Engineer: The target is a bacterial DUF3791 domain-containing protein: MTNEMKFFLFLIERYAAAKDRLTGDVLREWDERGVTQRIFNNYETYHQERLENAFEDIDSLLTTGRHAW

The starting antibody Fv, numbered sequentially along each chain, is: VH: QVQLVQSGGGVVQPRRSLRLSCAASGFTISDYAMHWVRQAPGKGLEWVAVIGRYFDMTYYADSVKGRFTVSRDNSKNTLYLQMNSLRAEDTSVYYCARLESVRRPGGQLLLFFDTWGQGTLVTVSS VL: QPVLTQPPSASGSPGQRVTISCSGSSSKIGDLSINWYQQLPGTAPKLLIYSNNKRPSGVPDRFSGSKSGTSASLAISGLQSEDEAVYYCAARPSSSSYVTVFGGGTKLTVL

The predicted pose of the binder on its target:
Amino acid sequence: MTNEMKFFLFLIERYAAAKDRLTGDVLREWDERGVTQRIFNNYETYHQERLENAFEDIDSLLTTGRHAW
Amino acid sequence: QVQLVQSGGGVVQPRRSLRLSCAASGFTISDYAMHWVRQAPGKGLEWVAVIGRYFDMTYYADSVKGRFTVSRDNSKNTLYLQMNSLRAEDTSVYYCARLESVRRPGGQLLLFFDTWGQGTLVTVSS
Amino acid sequence: QPVLTQPPSASGSPGQRVTISCSGSSSKIGDLSINWYQQLPGTAPKLLIYSNNKRPSGVPDRFSGSKSGTSASLAISGLQSEDEAVYYCAARPSSSSYVTVFGGGTKLTVL
Repeated sequence: MTNEMKFFLFLIERYAAAKDRLTGDVLREWDERGVTQRIFNNYETYHQERLENAFEDIDSLLTTGRHAW
Repeated sequence: QVQLVQSGGGVVQPRRSLRLSCAASGFTISDYAMHWVRQAPGKGLEWVAVIGRYFDMTYYADSVKGRFTVSRDNSKNTLYLQMNSLRAEDTSVYYCARLESVRRPGGQLLLFFDTWGQGTLVTVSS
Repeated sequence: QPVLTQPPSASGSPGQRVTISCSGSSSKIGDLSINWYQQLPGTAPKLLIYSNNKRPSGVPDRFSGSKSGTSASLAISGLQSEDEAVYYCAARPSSSSYVTVFGGGTKLTVL
């Protein structure tokens, strides 16, 4: 398993826990909103910062279609 | 107070091993990417290795790849550098350093070494 | 990997302004975020400037940084005897890189 995939699985599990949701439901929402690949592709920056910053960015993508930053 | 305190250096013969330690206080070591940087006598700084925030993501300078291993023990809040097959050119003061990351509102990620250990001399001599 | 080139030495008298340059081996230095570290004699390096021109808390405003084109600069105004040190520029090849590259260092002598 690549570091990108390991981090993505870690990220979605921690995001789901922070939102008190099931990981499968979060993945389904990300897929429906068309943001899953964008989140996966942000590995290069997300893994270098606090997860809370990544969560804020994911929430921005879901609500506005744009990065929080 | 954020602090890095180093130990484990000394004089060693070529092809032998040493393990350096870097004990952190005032912060949790697994929250940061941690680096090793060395300085040969009278020379400049040379980046050596990193262990990332997440998982065992490690990277090494070509000059030490395959001989050095960076690790950490979160229960002791301590960073390690295992140095095997030591060579004379490995003689240096070894520093551990904490890489701080800051995301600015404009989206730029700022990365810098905000905290350094005091340095540990390793001398590889016949 | 970019090579960061610094002059090996610089000097100035107390009260003067000195500038230390940091040049890249390629045009990509313009895209890099440059940090500066001060190493006083016999001590560990200390962060002096980050993100080209930002000062951490505790660093006097007589230290300033800039970047233009293929070059970065550290300027020290109001030079004091305690500024005698070696100064290193540093960069990561990209914001996603795990590697840090250091310049060769500039030894500043205060006359």

Analyst: All structures and binding outcomes here are computed predictions, not laboratory measurements.

Engineer: Is heavy-chain Y54F+F55L+G107D with light-chain S95F a downgrade from the starting design?

Analyst: Yes, a predicted downgrade. Heavy-chain Y54 originally rests against target F7, F10, H47 and L51 and hydrogen-bonds to the target E49 backbone, while heavy-chain F55 covers target K6, F7 and F10. The other two positions make little or no contact. The variant cannot be placed reliably; trimming the aromatic pair is a plausible cause, though not an isolated one.

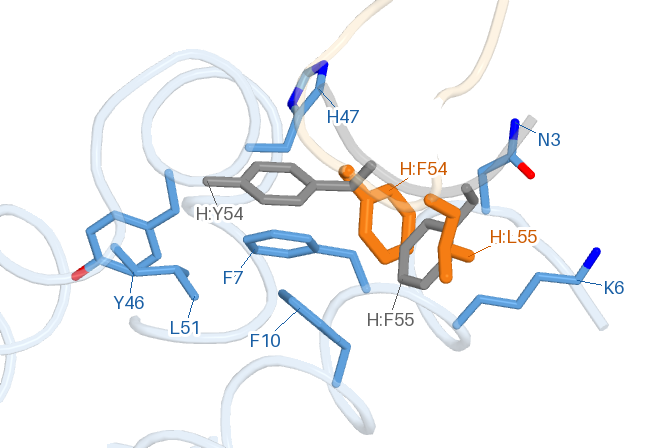
Heavy-chain Y54F+F55L near target F7, F10 and H47, with old side chains gray, new ones orange and target residues blue. Dashes in these pictures mark polar contacts in a single prediction; the text goes by what most predictions agree on, which may be fewer bonds.

Engineer: How is binding affected by heavy-chain F55P?

Analyst: Negatively, in the prediction. Phenylalanine lay against target K6, F7 and F10, and with proline no dependable binding arrangement emerges. Proline removes the aromatic surface and constrains the loop backbone, and either could explain the loss.

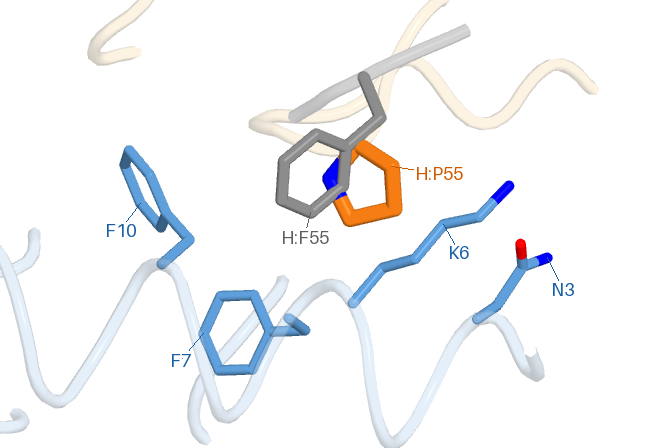
Heavy-chain F55P beside target K6, F7 and F10.

Engineer: What consequence does heavy-chain Y54F+G106Q have for binding?

Analyst: Predicted binding becomes weaker, and the variant's placement is uncertain. Heavy-chain G106 only grazed target W69. Phenylalanine at heavy-chain 54 keeps the ring but lacks a hydroxyl to bond with the target E49 backbone. That suggests the hydroxyl matters, although replacing a flexible glycine could also hurt.

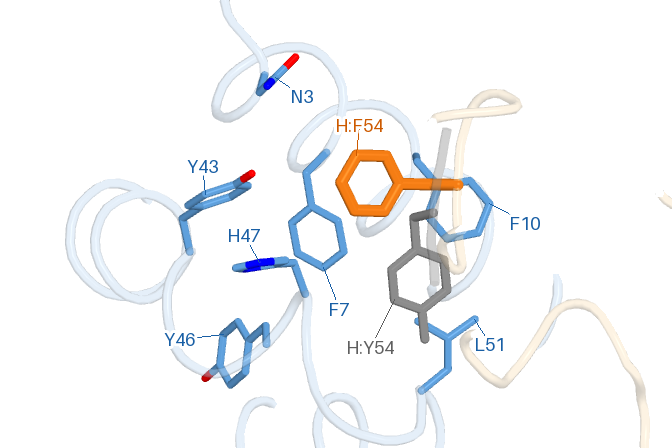
Heavy-chain Y54F among target F7, F10, H47 and L51.

Engineer: Does heavy-chain Y54F+F55L+Y59H+S101H make the binder stickier?

Analyst: No, it is predicted to be less sticky, so the starting design remains the incumbent. Besides altering the aromatic pair, it replaces heavy-chain S101, which bonded to the target Q48 backbone, and heavy-chain Y59, which brushed target N3. Without a trustworthy structure for the variant, the contacts cannot single out a cause.

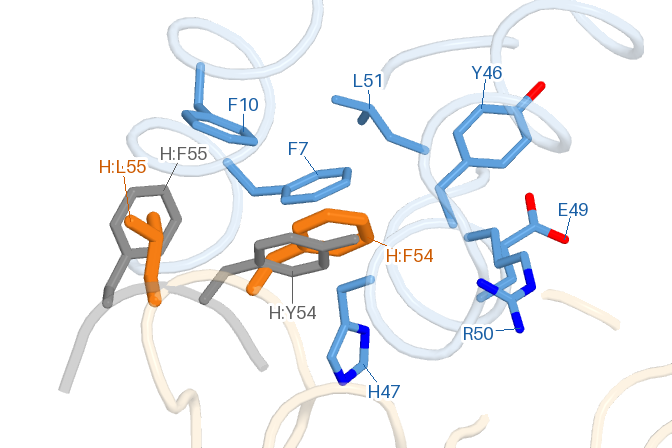
Heavy-chain Y54F+F55L near target F7, F10, E49 and L51.

Engineer: Where does heavy-chain L111R with light-chain K28N belong: stronger binder, weaker binder or no change?

Analyst: Stronger binder, as modelled, and both changes carry forward. Heavy-chain L111 leaned on target Q48, whereas arginine forms a salt bridge with target E49. The binder shifts: heavy-chain A33 and H35 engage target Q48, and heavy-chain R53 pairs its backbone with that of target H47. Heavy-chain R103 gives up target E49 and W69, and heavy-chain S101 loses its bond to target Q48. Light-chain 28 makes no lasting contact either way, so the arginine is the likelier contributor.

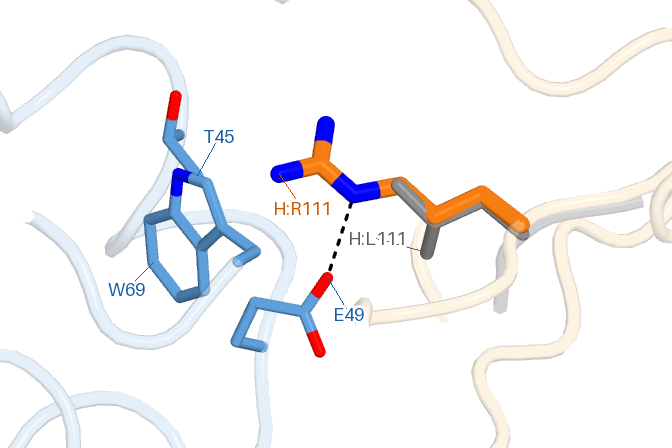
Heavy-chain L111R near target T45, E49 and W69, with the old binder laid onto the new pose.

Engineer: Should heavy-chain R53L+L99K count as a downgrade from the incumbent?

Analyst: No, a predicted upgrade, and both changes stay. Heavy-chain R53 sat close to target R50, positive against positive. Leucine keeps the backbone bond to target H47 and the packing against Q48 and R50, presumably without that repulsion. Heavy-chain K99 touches target Q48 less than leucine did, and heavy-chain H35 loses its bond there, but light-chain S97 gains bonds to target E44 and Q48. Neither change can be credited alone.

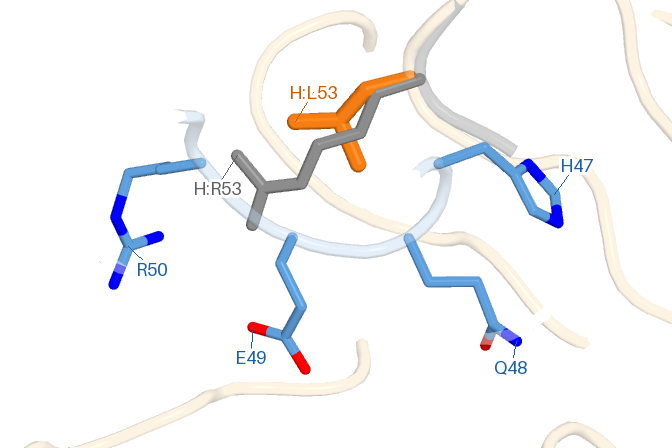
Heavy-chain R53L beside target H47, Q48, E49 and R50.

Engineer: How does heavy-chain I29L affect binding?

Analyst: It hardly does, by the prediction, so the incumbent stays. Neither of these similar side chains holds a target contact. Heavy-chain Q108 picks up target A68 and W69, and light-chain S97 bonds to target T45, without evident benefit.

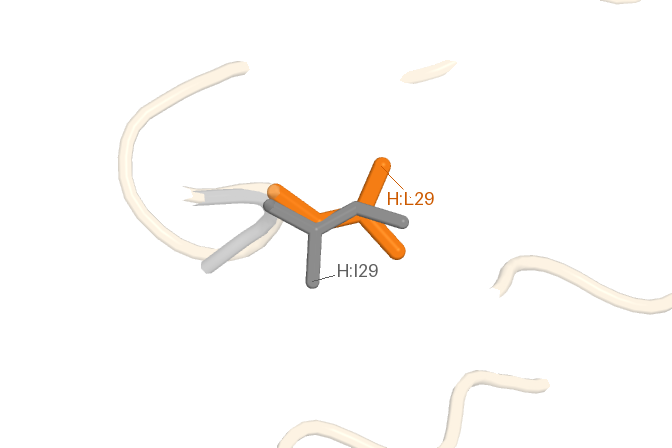
Heavy-chain I29L, with no target residue close enough to draw.

Engineer: What does heavy-chain R103V+L109V do to binding?

Analyst: Modelled binding weakens. In the incumbent, heavy-chain R103 hydrogen-bonds to target N53 and lies along E56; valine merely touches N53. At heavy-chain 109, valine keeps target N53 and W69 but loses E49. Shorter side chains seem to lack the reach for this surface, and valine's cannot hydrogen-bond.

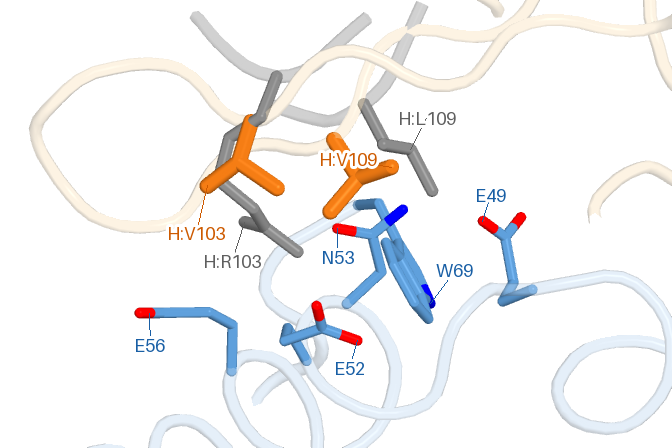
Heavy-chain R103V+L109V near target E49, N53, E56 and W69.

Engineer: Is the binder stickier with heavy-chain L109G+R111K?

Analyst: No, less sticky in the model. Glycine forfeits the leucine's contacts with target E49, N53 and W69, while lysine preserves the salt bridge to target E49. Heavy-chain L53, E100 and S101 also lose contacts with target R50. The missing leucine is the more obvious suspect, but lysine is not cleared.

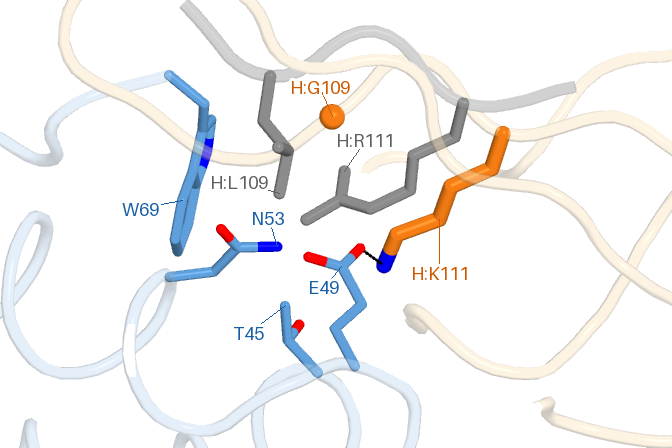
Heavy-chain L109G+R111K near target E49, N53 and W69.

Engineer: Sort heavy-chain F55Y+M57Y with light-chain S97G+Y98R: stronger, weaker or unchanged?

Analyst: A weaker predicted binder. Light-chain R98 gains a salt bridge to target E44, but light-chain G97 loses serine's bonds to target E44 and Q48. Heavy-chain Y55 drops target K6, heavy-chain Y57 drops target E4 and F7, and heavy-chain Y54 loses its bond to target E49. The bulkier tyrosines may fit this patch poorly, and the new charge pair apparently cannot offset the losses.

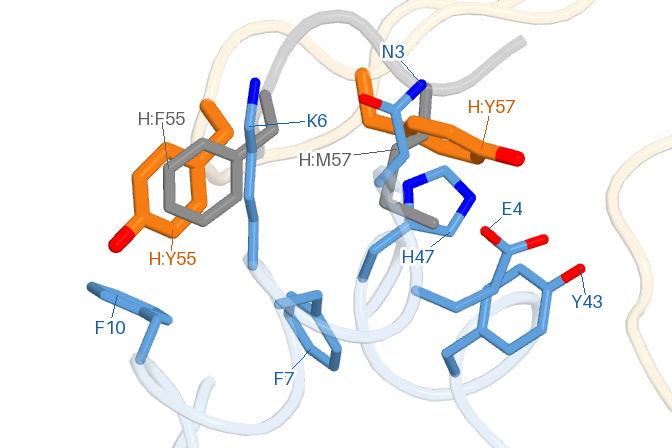
Heavy-chain F55Y+M57Y near target E4, K6, F7, F10 and H47.

Engineer: Would heavy-chain F55Q+M57P+Y59R+R103E be a step down from the incumbent?

Analyst: Yes, a predicted step down, with the binder sitting differently. Heavy-chain Q55 holds no contact, and heavy-chain 57 and 59 leave the area around target H47 for target E56 and W69. Heavy-chain 103, now negative, trades target N53 and E56 for R38 and H67. Losing the hydrophobic grip around target F7 probably costs more than the new salt bridges return.

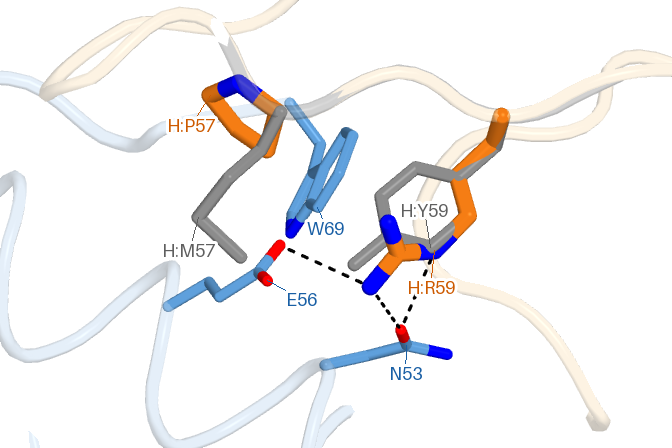
Heavy-chain M57P+Y59R near target N53, E56 and W69, with the old binder laid onto the new pose.

Engineer: How is binding affected by heavy-chain L110I?

Analyst: Positively, as computed, making this the incumbent. Neither side chain steadily touches the target, so direct contacts don't explain it. Elsewhere, heavy-chain Y59 meets target Y43, heavy-chain R103 bonds to the target A68 backbone, and heavy-chain Q108 settles against target W69. Isoleucine branches closer to the backbone and may favor a more suitable loop shape.

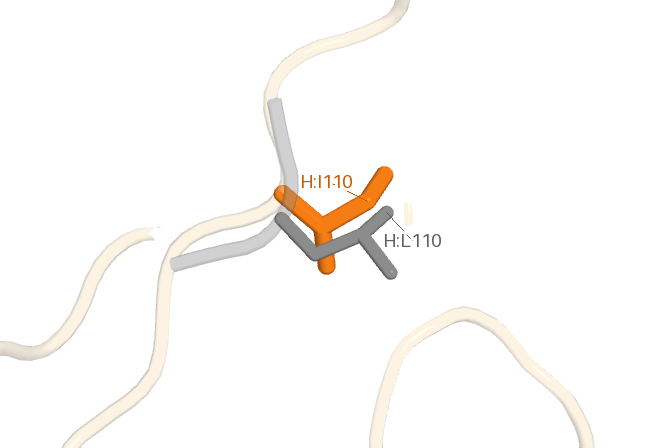
Heavy-chain L110I, with no target residue near enough to show.

Engineer: What follows from heavy-chain P105G with light-chain P93D+Y98F+V99G?

Analyst: Predicted binding becomes stronger, and all four changes are kept. Light-chain Y98 rested on target E44; phenylalanine adds packing against target Y43 and a backbone hydrogen bond to target Q48. Heavy-chain H35 and V50 also engage Q48, and heavy-chain Y54 bonds to the target L51 backbone, while light-chain S97 releases target T45. The other three changes make no lasting contact but may reshape their loops, so the credit belongs to the set.

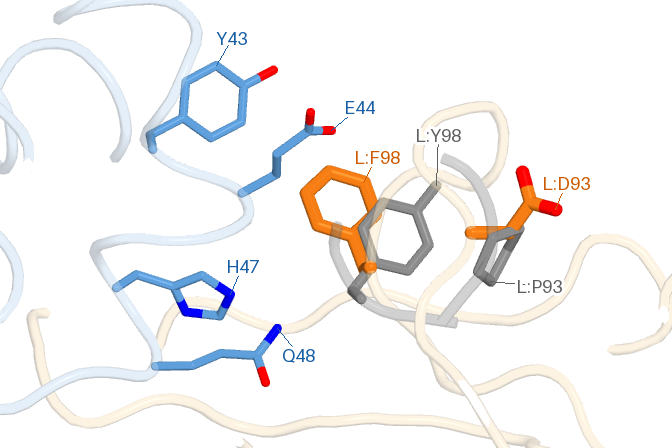
Light-chain P93D+Y98F with target Y43, E44, H47 and Q48.

Engineer: Does heavy-chain S101T make it stickier?

Analyst: No, about equally sticky in the prediction, so serine stays. Both hydroxyl side chains hydrogen-bond to target E49. Threonine and heavy-chain L53 add packing on that glutamate while heavy-chain L109 loses it, which looks like an even trade.

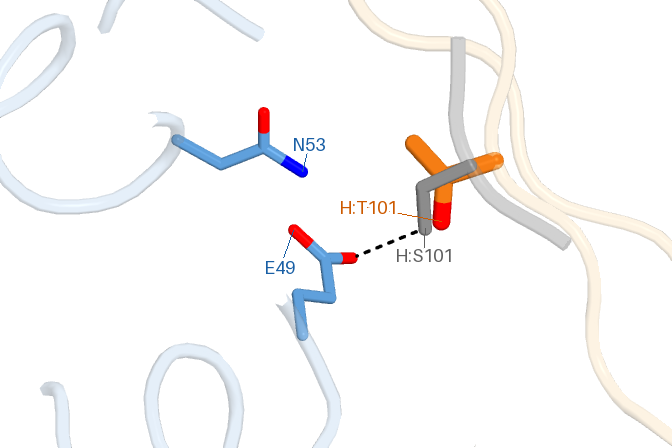
Heavy-chain S101T beside target E49 and N53.

Engineer: Which bin takes heavy-chain V50R+Y54K+L109T with light-chain F98K: stronger, weaker or no change?

Analyst: A far weaker predicted binder, with no reliable placement. Heavy-chain V50 had pressed on target Q48, heavy-chain Y54 on target F7, F10, H47 and L51, heavy-chain L109 on target E49 and N53, and light-chain F98 on target Y43 and E44. All become charged or polar, which probably sacrifices packing and makes burial costly.

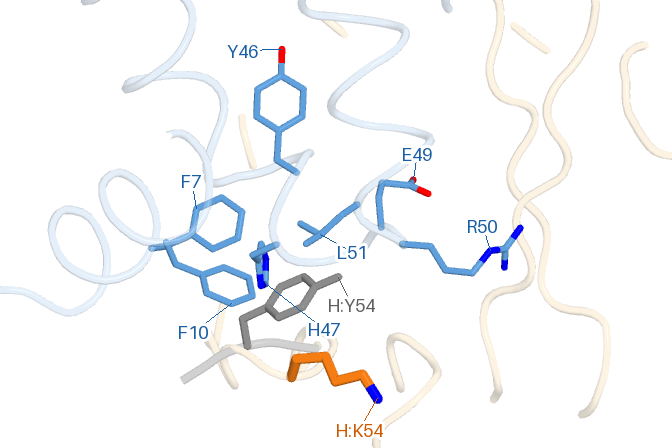
Heavy-chain Y54K among target F7, F10, H47 and L51, with the variant laid onto the earlier design's pose.

Engineer: Which design is best overall?

Analyst: The incumbent, carrying heavy-chain R53L+L99K+P105G+L110I+L111R and light-chain K28N+P93D+Y98F+V99G. It is predicted to bind far better than the start, with a confidently modelled interface.

Its sequence is: VH: QVQLVQSGGGVVQPRRSLRLSCAASGFTISDYAMHWVRQAPGKGLEWVAVIGLYFDMTYYADSVKGRFTVSRDNSKNTLYLQMNSLRAEDTSVYYCARKESVRRGGGQLIRFFDTWGQGTLVTVSS VL: QPVLTQPPSASGSPGQRVTISCSGSSSNIGDLSINWYQQLPGTAPKLLIYSNNKRPSGVPDRFSGSKSGTSASLAISGLQSEDEAVYYCAARDSSSSFGTVFGGGTKLTVL

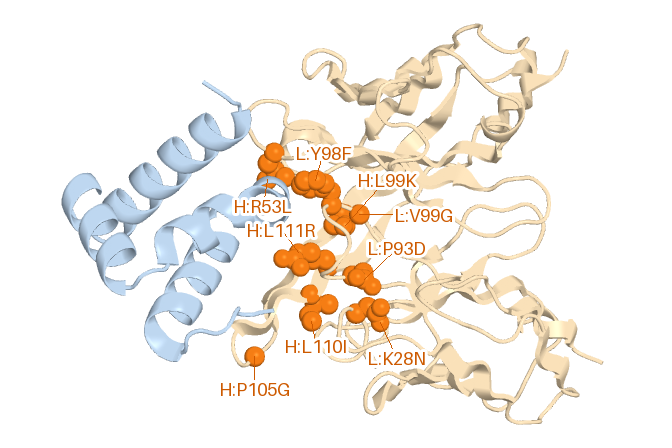
The whole final complex, with the target pale blue, the binder pale orange and side chains that differ from the start as orange spheres.

Engineer: What does this target want from a binder?

Analyst: The predictions favor a hydrophobic anchor around target F7, F10 and H47: tyrosine at heavy-chain 54, offering both a ring and a hydroxyl, phenylalanine at 55 and flexible methionine at 57. They favor surrounding target Q48 with compact heavy-chain A33 and V50 and with hydrogen bonds from heavy-chain H35 and K99 and the light-chain F98 backbone.

Charges in the favored design are matched locally: heavy-chain R111 to target E49, heavy-chain E100 to target R50, and light-chain R92 to target E44, with neutral heavy-chain L53 beside target R50. Heavy-chain R103 and L109 supply reach toward target E56 and N53, and heavy-chain I110 appears to help indirectly.

The predictions argue against proline at heavy-chain 55. Less certainly, since those changes came in groups, they argue against removing the heavy-chain Y54 hydroxyl, shortening heavy-chain 103 and 109, placing positive charge beside target R50, or putting charged side chains into the aromatic patch.